Scientist: How does a nanobody grip a surface that mixes oily and aromatic side chains with charged ones? That is the problem posed by the helices and loops of this site on a bacterial Activator of Hsp90 ATPase homolog 1-like protein.

The target sequence is: MTQEINKTVTISSPVSRVWEVLTNPELIKRWMLDTEINVTTDWQIGSSIIFKGSLEWTDFENKGTILQFEPEKIFQYNYWSTLSGLSDIPGNYIIVGFVLRPIAKQTALTLTLSNITDEITYKHLDFYWTVTLDVFKKLCES

The starting nanobody is: DVQLQASGGGSVQAGGSLRLSCVASQNILTFSVLGWYRQVPGSQRERVALIIINVIKYAGSVEGRFTISRDNAKNSIYLQMNNLKPEDSAVYYCRAKNLGDYWGQGTQVTVSS

Predicted complex (target, then binder):
């Protein structure tokens, strides 16, 4: 059985700014993790996307593929994490999606996570993204 | 705020065993790092055993002798310490980290030769 996470935040910032904060590797370092995180990708459908960071004395890697990339509209990728405790097989890849919709002077950002196969990962990601979306929103609005 | 209550320390002879417990005031599944650290007076606190999301890591000096575990229903993490040595004597602290960084009050382990 897989579980899904759906979260929507309204951001007092234009869609172009929200997109920049979402997809600029230098800005990603400011909201995604409290330690340095490095993103490597060509930002094209079908290309790899790799996040590298460290938690305590453990280096980790989230690696996957860009599934959708429509500037200022949709960014979706899948990934497998070295911290998952699962084997690196296609069935263990989580899908992360961001959909942006302009609303007057604001942006509605909807985050979706799917193909989450275990309760530990689900609870961790549910909490992580609740807090992280608030950090992201504040950075966009700054 | 998250509170962590550590217990289970004590005095044992070398070769003995102890089990440390740490109870969290909220759901431990929300933390990316759960674990045990130890400190001897005059030294920096050192990592002993960690659960990092779904991966377990041990300090080399304790691997094979110590086992970290968790009981999600009781919001608890444990450290089973077997074949204890005098150099394991320290105050042991549990830790839980997400964006916040929370520490237990410590529990003393004293291993006599």
């Amino acid at each position: 059985m897989t579980q899904e996470i759906n979260k929507t935040v309204t951001i007092s910032s234009p869609v172009s700014r929200v997109w920049e904060v979402l997809t600029n590797p230098e800005l990603i370092k400011r909201w995604m993790l409290d330690t340095e995180i490095n993103v490597t990708t060509d930002w094209q459908i079908g290309s790899s996307i790799i996040f590298k960071g460290s938690l305590e004395w453990t280096d980790f890697e989230n690696k996957g593929t860009i599934l959708q990339f429509e500037p200022e509209k949709i960014f979706q990728y899948n990934y497998w994490s070295t911290l998952s405790g699962l084997s690196d097989i296609p069935g263990n890849y989580i899908i992360v999606g961001f959909v942006l919709r302009p609303i007057a002077k604001q942006t509605a950002l909807t985050l979706t996570l799917s193909n989450i196969t275990d309760e530990i990962t689900y609870k961790h990601l549910d909490f992580y993204w609740t807090v992280t979306l608030d950090v992201f929103k504040k950075l966009c609005e700054s | 705020d998250v509170q962590l209550q550590a217990s289970g320390g004590g005095s044992v002879q070398a070769g003995g065993s102890l089990r440390l417990s740490c109870v969290a005031s909220q759901n431990i599944l929300t933390f990316s790092v759960l674990g045990w650290y130890r400190q001897v007076p005059g030294s920096q606190r050192e990592r002993v055993a960690l659960i990092i999301i779904n991966v377990i890591k041990y300090a080399g000096s304790v691997e094979g002798r110590f086992t970290i575990s968790r009981d999600n229903a009781k919001n608890s993490i444990y450290l089973q310490m077997n074949n204890l040595k005098p150099e394991d004597s320290a105050v042991y602290y549990c830790r839980a980290k997400n964006l916040g960084d929370y520490w237990g009050q410590g529990t003393q382990v004293t291993v006599s030769s």

Colleague: The complexes are models, and every binding outcome is computed from them, not measured. Each step makes a replacement in the nanobody and is compared with the working design, the best so far.

Scientist: V33, in CDR1, rests against the target's E56. What does V33K do?

Colleague: It is expected to reduce affinity. Lysine forms a salt bridge with E56, but the nanobody's N54 loses its backbone hydrogen bond to target L83. Fitting in the long, charged chain may shift the binder.

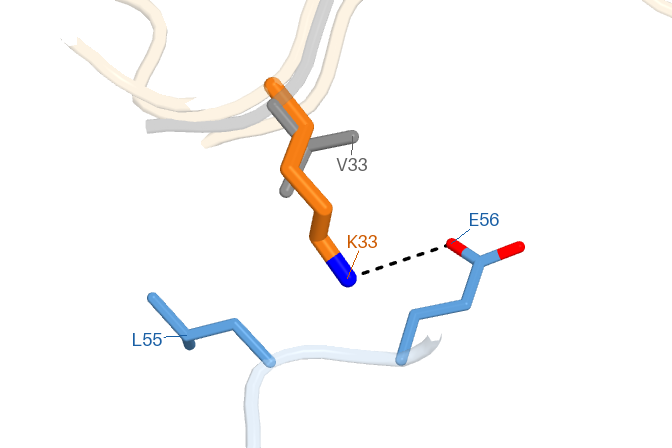
V33K near target L55 and E56, with the old side chain gray, the new one orange and target residues blue. Only one of the repeated predictions is pictured each time, with dashes for its possible hydrogen bonds; the text counts only contacts that most of the models share.

Scientist: L29, also in CDR1, lies against target I120 and K123. What about L29G?

Colleague: Predicted binding is about the same, so leucine stays. Glycine only grazes target K123 and H124, but new contacts from the nanobody's N54 to target D118 and I120 may compensate.

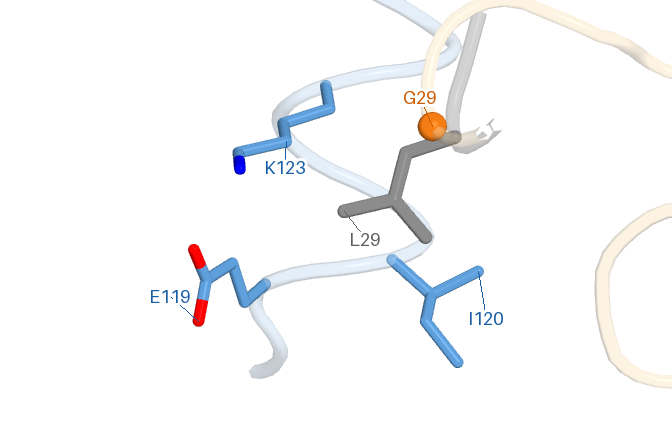
L29G near target E119, I120 and K123.

Scientist: R95 in CDR3 has a salt bridge with target E56. And R95S?

Colleague: Expected affinity hardly moves, and arginine remains. Serine makes no lasting contact, while the nanobody's K97 switches its salt bridge from target D34 to E56, perhaps covering the loss.

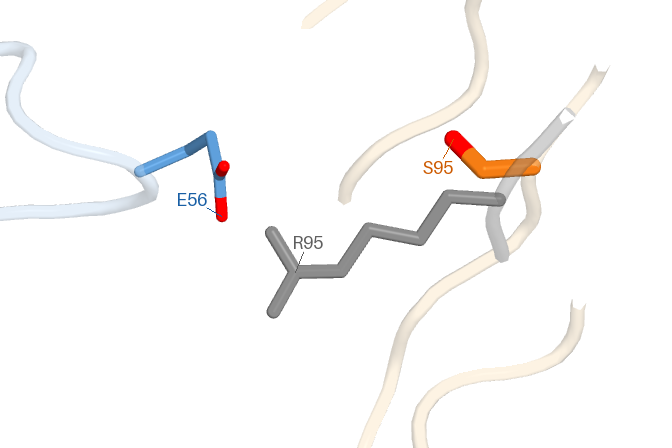
R95S near target E56.

Scientist: Back at the leucine on target I120 and K123, how does L29W fare?

Colleague: It is predicted to bind more tightly and becomes the working design. Tryptophan lies against K123, and its backbone hydrogen-bonds to target H124. The broad ring probably suits the hydrocarbon stem of that lysine and helps seat the loop.

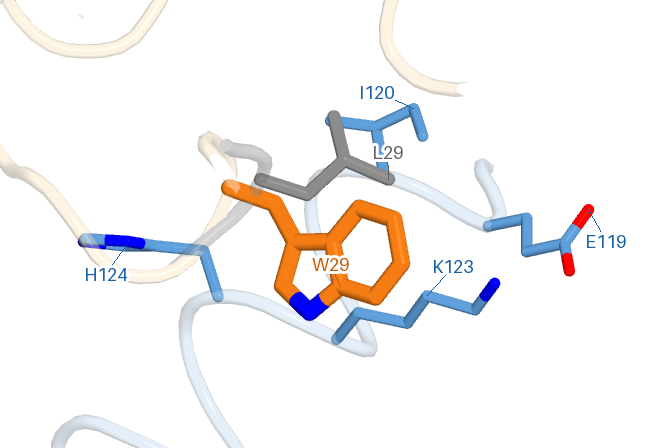
L29W near target E119, I120, K123 and H124.

Scientist: I52 in CDR2 nestles among target L55, T58 and L83. What follows from I52N?

Colleague: The modelled interaction gets weaker. Asparagine hydrogen-bonds to T58 but gives up the leucines, apparently a poor trade in this oily patch.

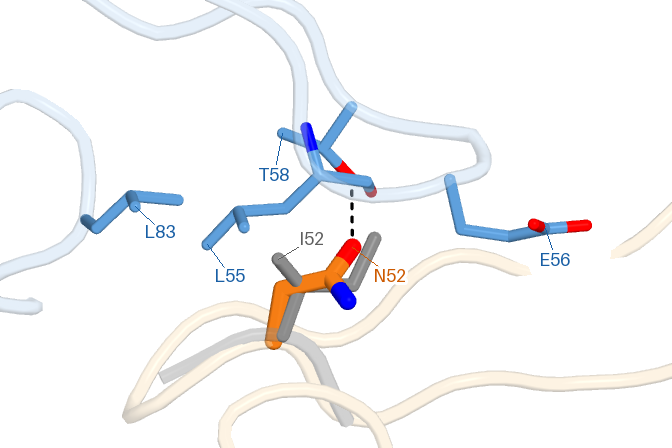
I52N near target L55, E56, T58 and L83.

Scientist: And V33T, at the valine touching target E56?

Colleague: That is expected to reduce affinity. Threonine still meets E56, while the nanobody's N72 loses touch with target I120. The shape is similar, so the cost may lie in partly burying a hydroxyl.

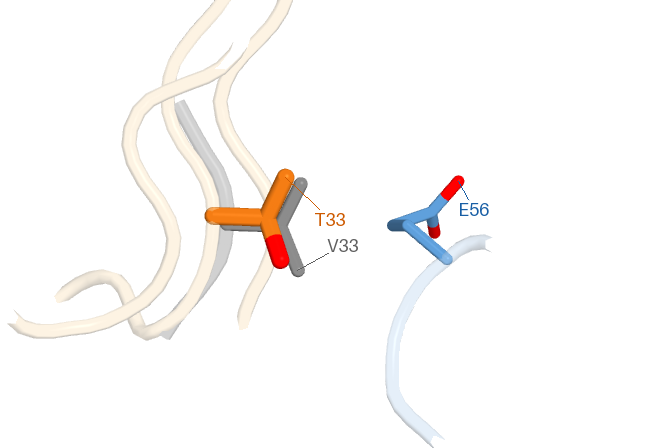
V33T near target E56.

Scientist: K97 in CDR3 forms a salt bridge with target D34. What happens with K97H?

Colleague: The design is predicted to bind more weakly. Histidine offers D34 a hydrogen bond instead. Being mostly neutral, it likely attracts the carboxylate less than lysine does.

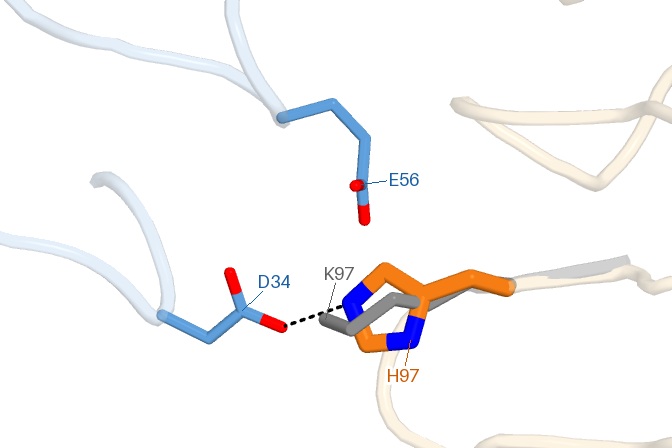
K97H near target D34 and E56.

Scientist: F31 in CDR1 only brushes target H124. How about F31S?

Colleague: The modelled interaction weakens. Serine also brushes H124, but the nanobody's W29 loses its backbone hydrogen bond there, and its N72 leaves target I120. Phenylalanine may be supporting the loop's shape.

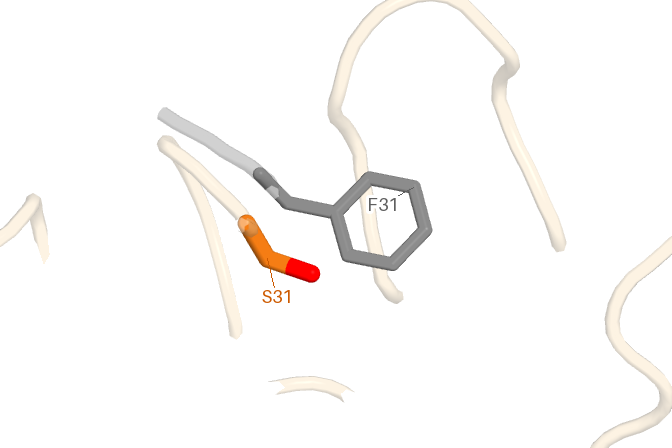
F31S, with no target residue close enough to draw.

Scientist: And F31Y, at that same phenylalanine skimming target H124?

Colleague: It is predicted to bind far more weakly. Tyrosine has no persistent target contact, and the same W29 and N72 interactions disappear. Perhaps the ring sits in a space that cannot accept a hydroxyl.

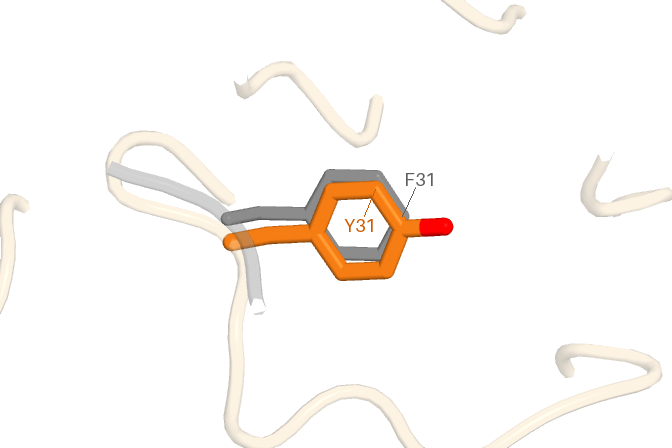
F31Y, with no target residue in drawing range.

Scientist: T30 in CDR1 leans on target F127. What does T30I bring?

Colleague: It is expected to enhance affinity, and joins W29 in the working design. The partner is still F127, but a larger, nonpolar side chain plausibly matches that aromatic ring better.

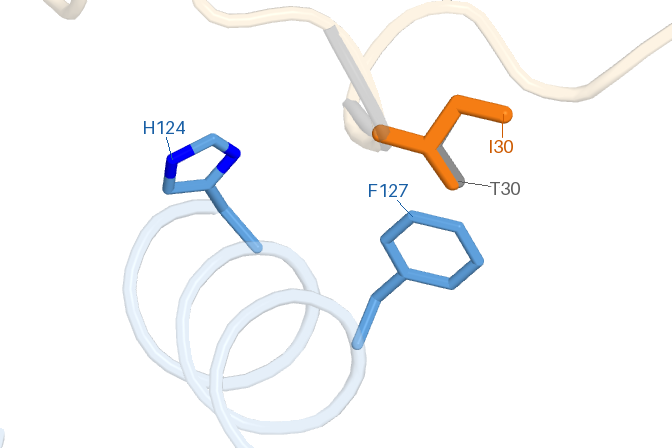
T30I near target H124 and F127.

Scientist: V55 in CDR2 touches target L83. What about V55I?

Colleague: The modelled interaction is essentially unchanged, so valine stays. Isoleucine also touches L83, and its extra carbon finds no new partner.

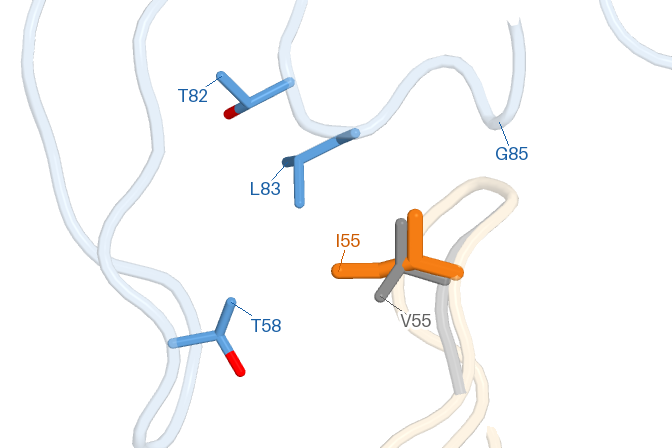
V55I near target T58, T82, L83 and G85.

Scientist: Suppose the ring with that faint contact to target H124 becomes aliphatic, as F31L?

Colleague: Expect it to reduce affinity sharply. Leucine holds no steady contact with the target, and the nanobody again loses the W29 hydrogen bond and the N72 contact. Being hydrophobic seems insufficient here.

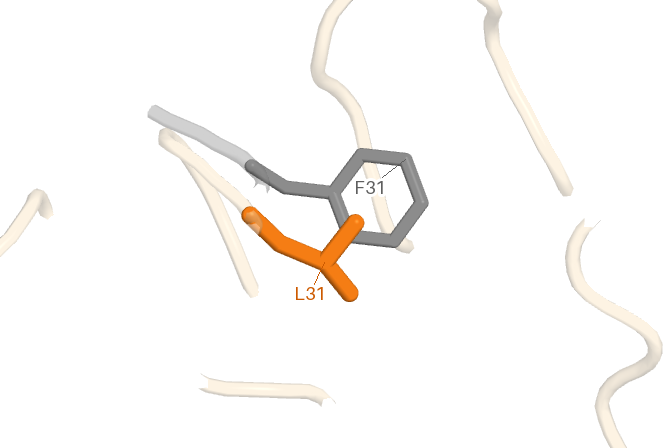
F31L, with no target residue near enough to show.

Scientist: W29 now lies on target I120 and K123, with its backbone bonded to H124. What does W29S do?

Colleague: The modelled interaction gets much weaker. Serine keeps only K123, which suggests that the ring anchors the loop. Glycine's earlier neutral result is relative to leucine, which also lacks the H124 bond.

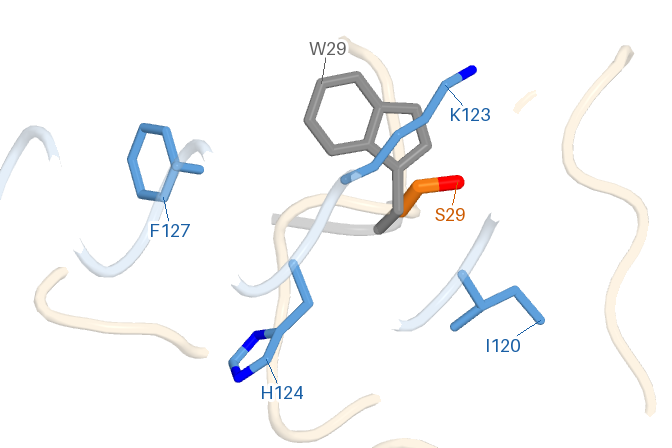
W29S near target I120, K123, H124 and F127.

Scientist: How does V33L fare, where valine meets target E56?

Colleague: Predicted affinity is about level, and valine is kept. Leucine preserves the E56 contact. Set beside lysine and threonine, this suggests a preference for nonpolar side chains despite the acidic neighbour.

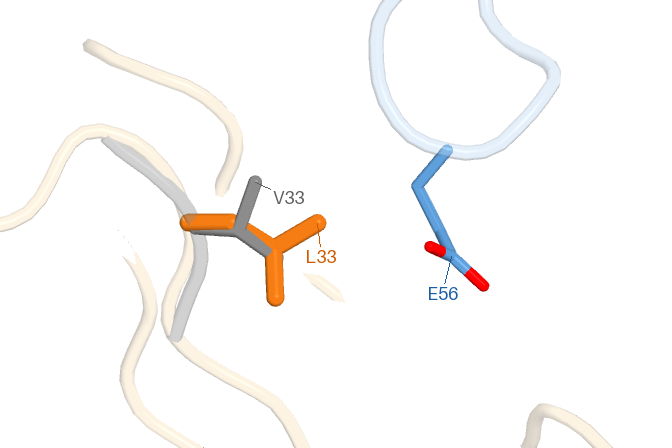
V33L near target E56.

Scientist: L99 in CDR3 contacts target V131. And L99F?

Colleague: This design is predicted to bind more tightly, so F99 is carried forward. Phenylalanine keeps V131 and also reaches target F127 and Y128, probably covering this aromatic stretch of helix more fully.

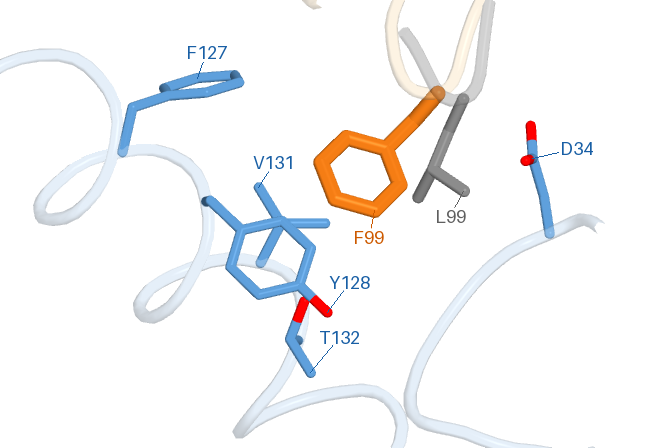
L99F near target D34, F127, Y128, V131 and T132.

Scientist: I30 sits against target F127. What comes of I30S?

Colleague: Binding is predicted to be weaker. Serine still touches F127, but, like threonine, it presumably offers the ring less nonpolar surface than isoleucine.

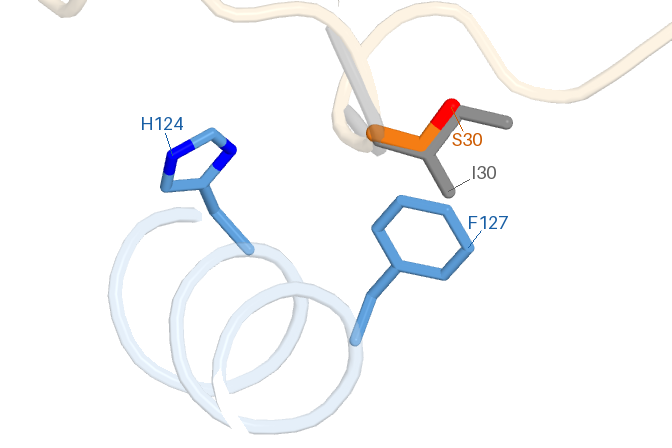
I30S near target H124 and F127.

Scientist: What about W29H, at the tryptophan engaging target I120, K123 and H124?

Colleague: It is expected to reduce affinity greatly. Histidine retains K123 but loses I120 and the backbone bond to H124. A smaller, more polar ring apparently cannot stand in for the indole.

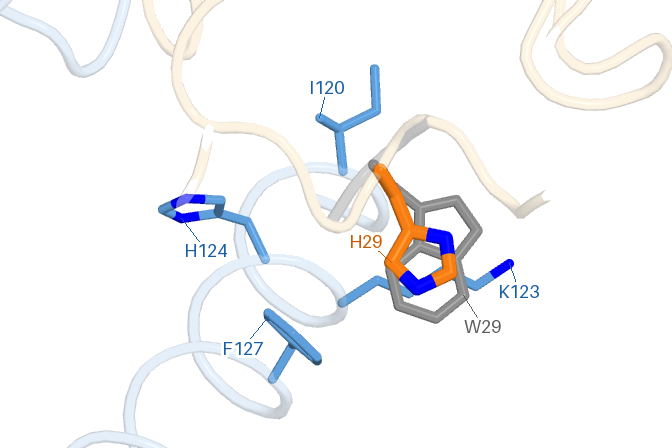
W29H near target I120, K123, H124 and F127.

Scientist: And F31P, where phenylalanine just reaches target H124?

Colleague: The modelled interaction becomes far weaker. Proline still grazes H124, yet the nanobody's W29 hydrogen bond and N72 contact vanish, as with every replacement here. Direct contacts at position 31 don't explain the losses, so a role in shaping CDR1 seems likely.

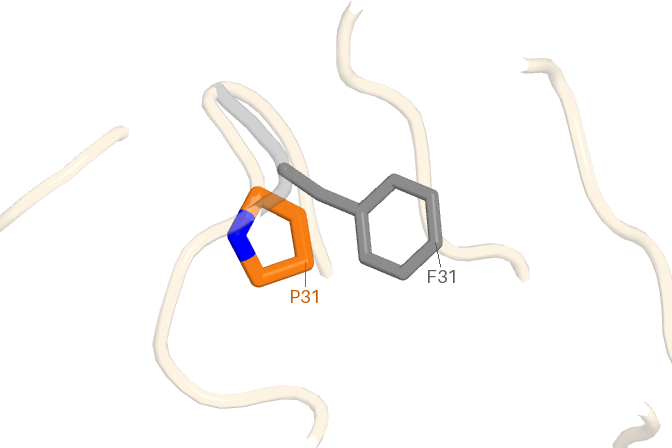
F31P, with no target residue close enough to appear.

Scientist: Which design comes out best overall?

Colleague: The one carrying L29W, T30I and L99F. It is predicted to bind far more tightly than the start, and its interface is modelled with confidence.

Its sequence is: DVQLQASGGGSVQAGGSLRLSCVASQNIWIFSVLGWYRQVPGSQRERVALIIINVIKYAGSVEGRFTISRDNAKNSIYLQMNNLKPEDSAVYYCRAKNFGDYWGQGTQVTVSS

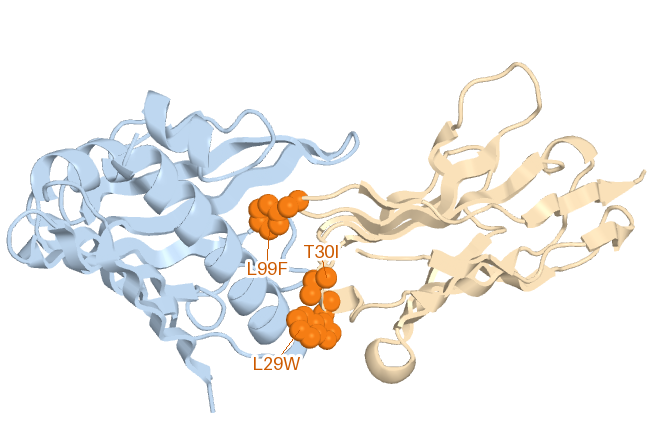
The final complex, with the target pale blue, the nanobody pale orange and the side chains that differ from the start as orange spheres.

Scientist: So what does this target want from a binder?

Colleague: The predictions favor large hydrophobic side chains along the target's helix: tryptophan at nanobody position 29 against I120 and K123, isoleucine at 30 on F127, and phenylalanine at 99 across F127, Y128 and V131. They also favor keeping the nanobody's F31, apparently as a support for the loop.

Elsewhere on the nanobody, they favor I52 among the target's leucines, valine or leucine at 33, and lysine over histidine at 97. Its N54 hydrogen-bonds to the backbone of target L83 and S84, and its Y37 to target E56, though neither is tested by replacement. Positions 55 and 95 tolerate the changes tried.

What the predictions disfavor is shrinking W29, putting polar side chains at 30, 33 or 52, and replacing F31, even with tyrosine. A new salt bridge or hydrogen bond need not enhance predicted affinity, and a residue that scarcely meets the target may still be hard to replace.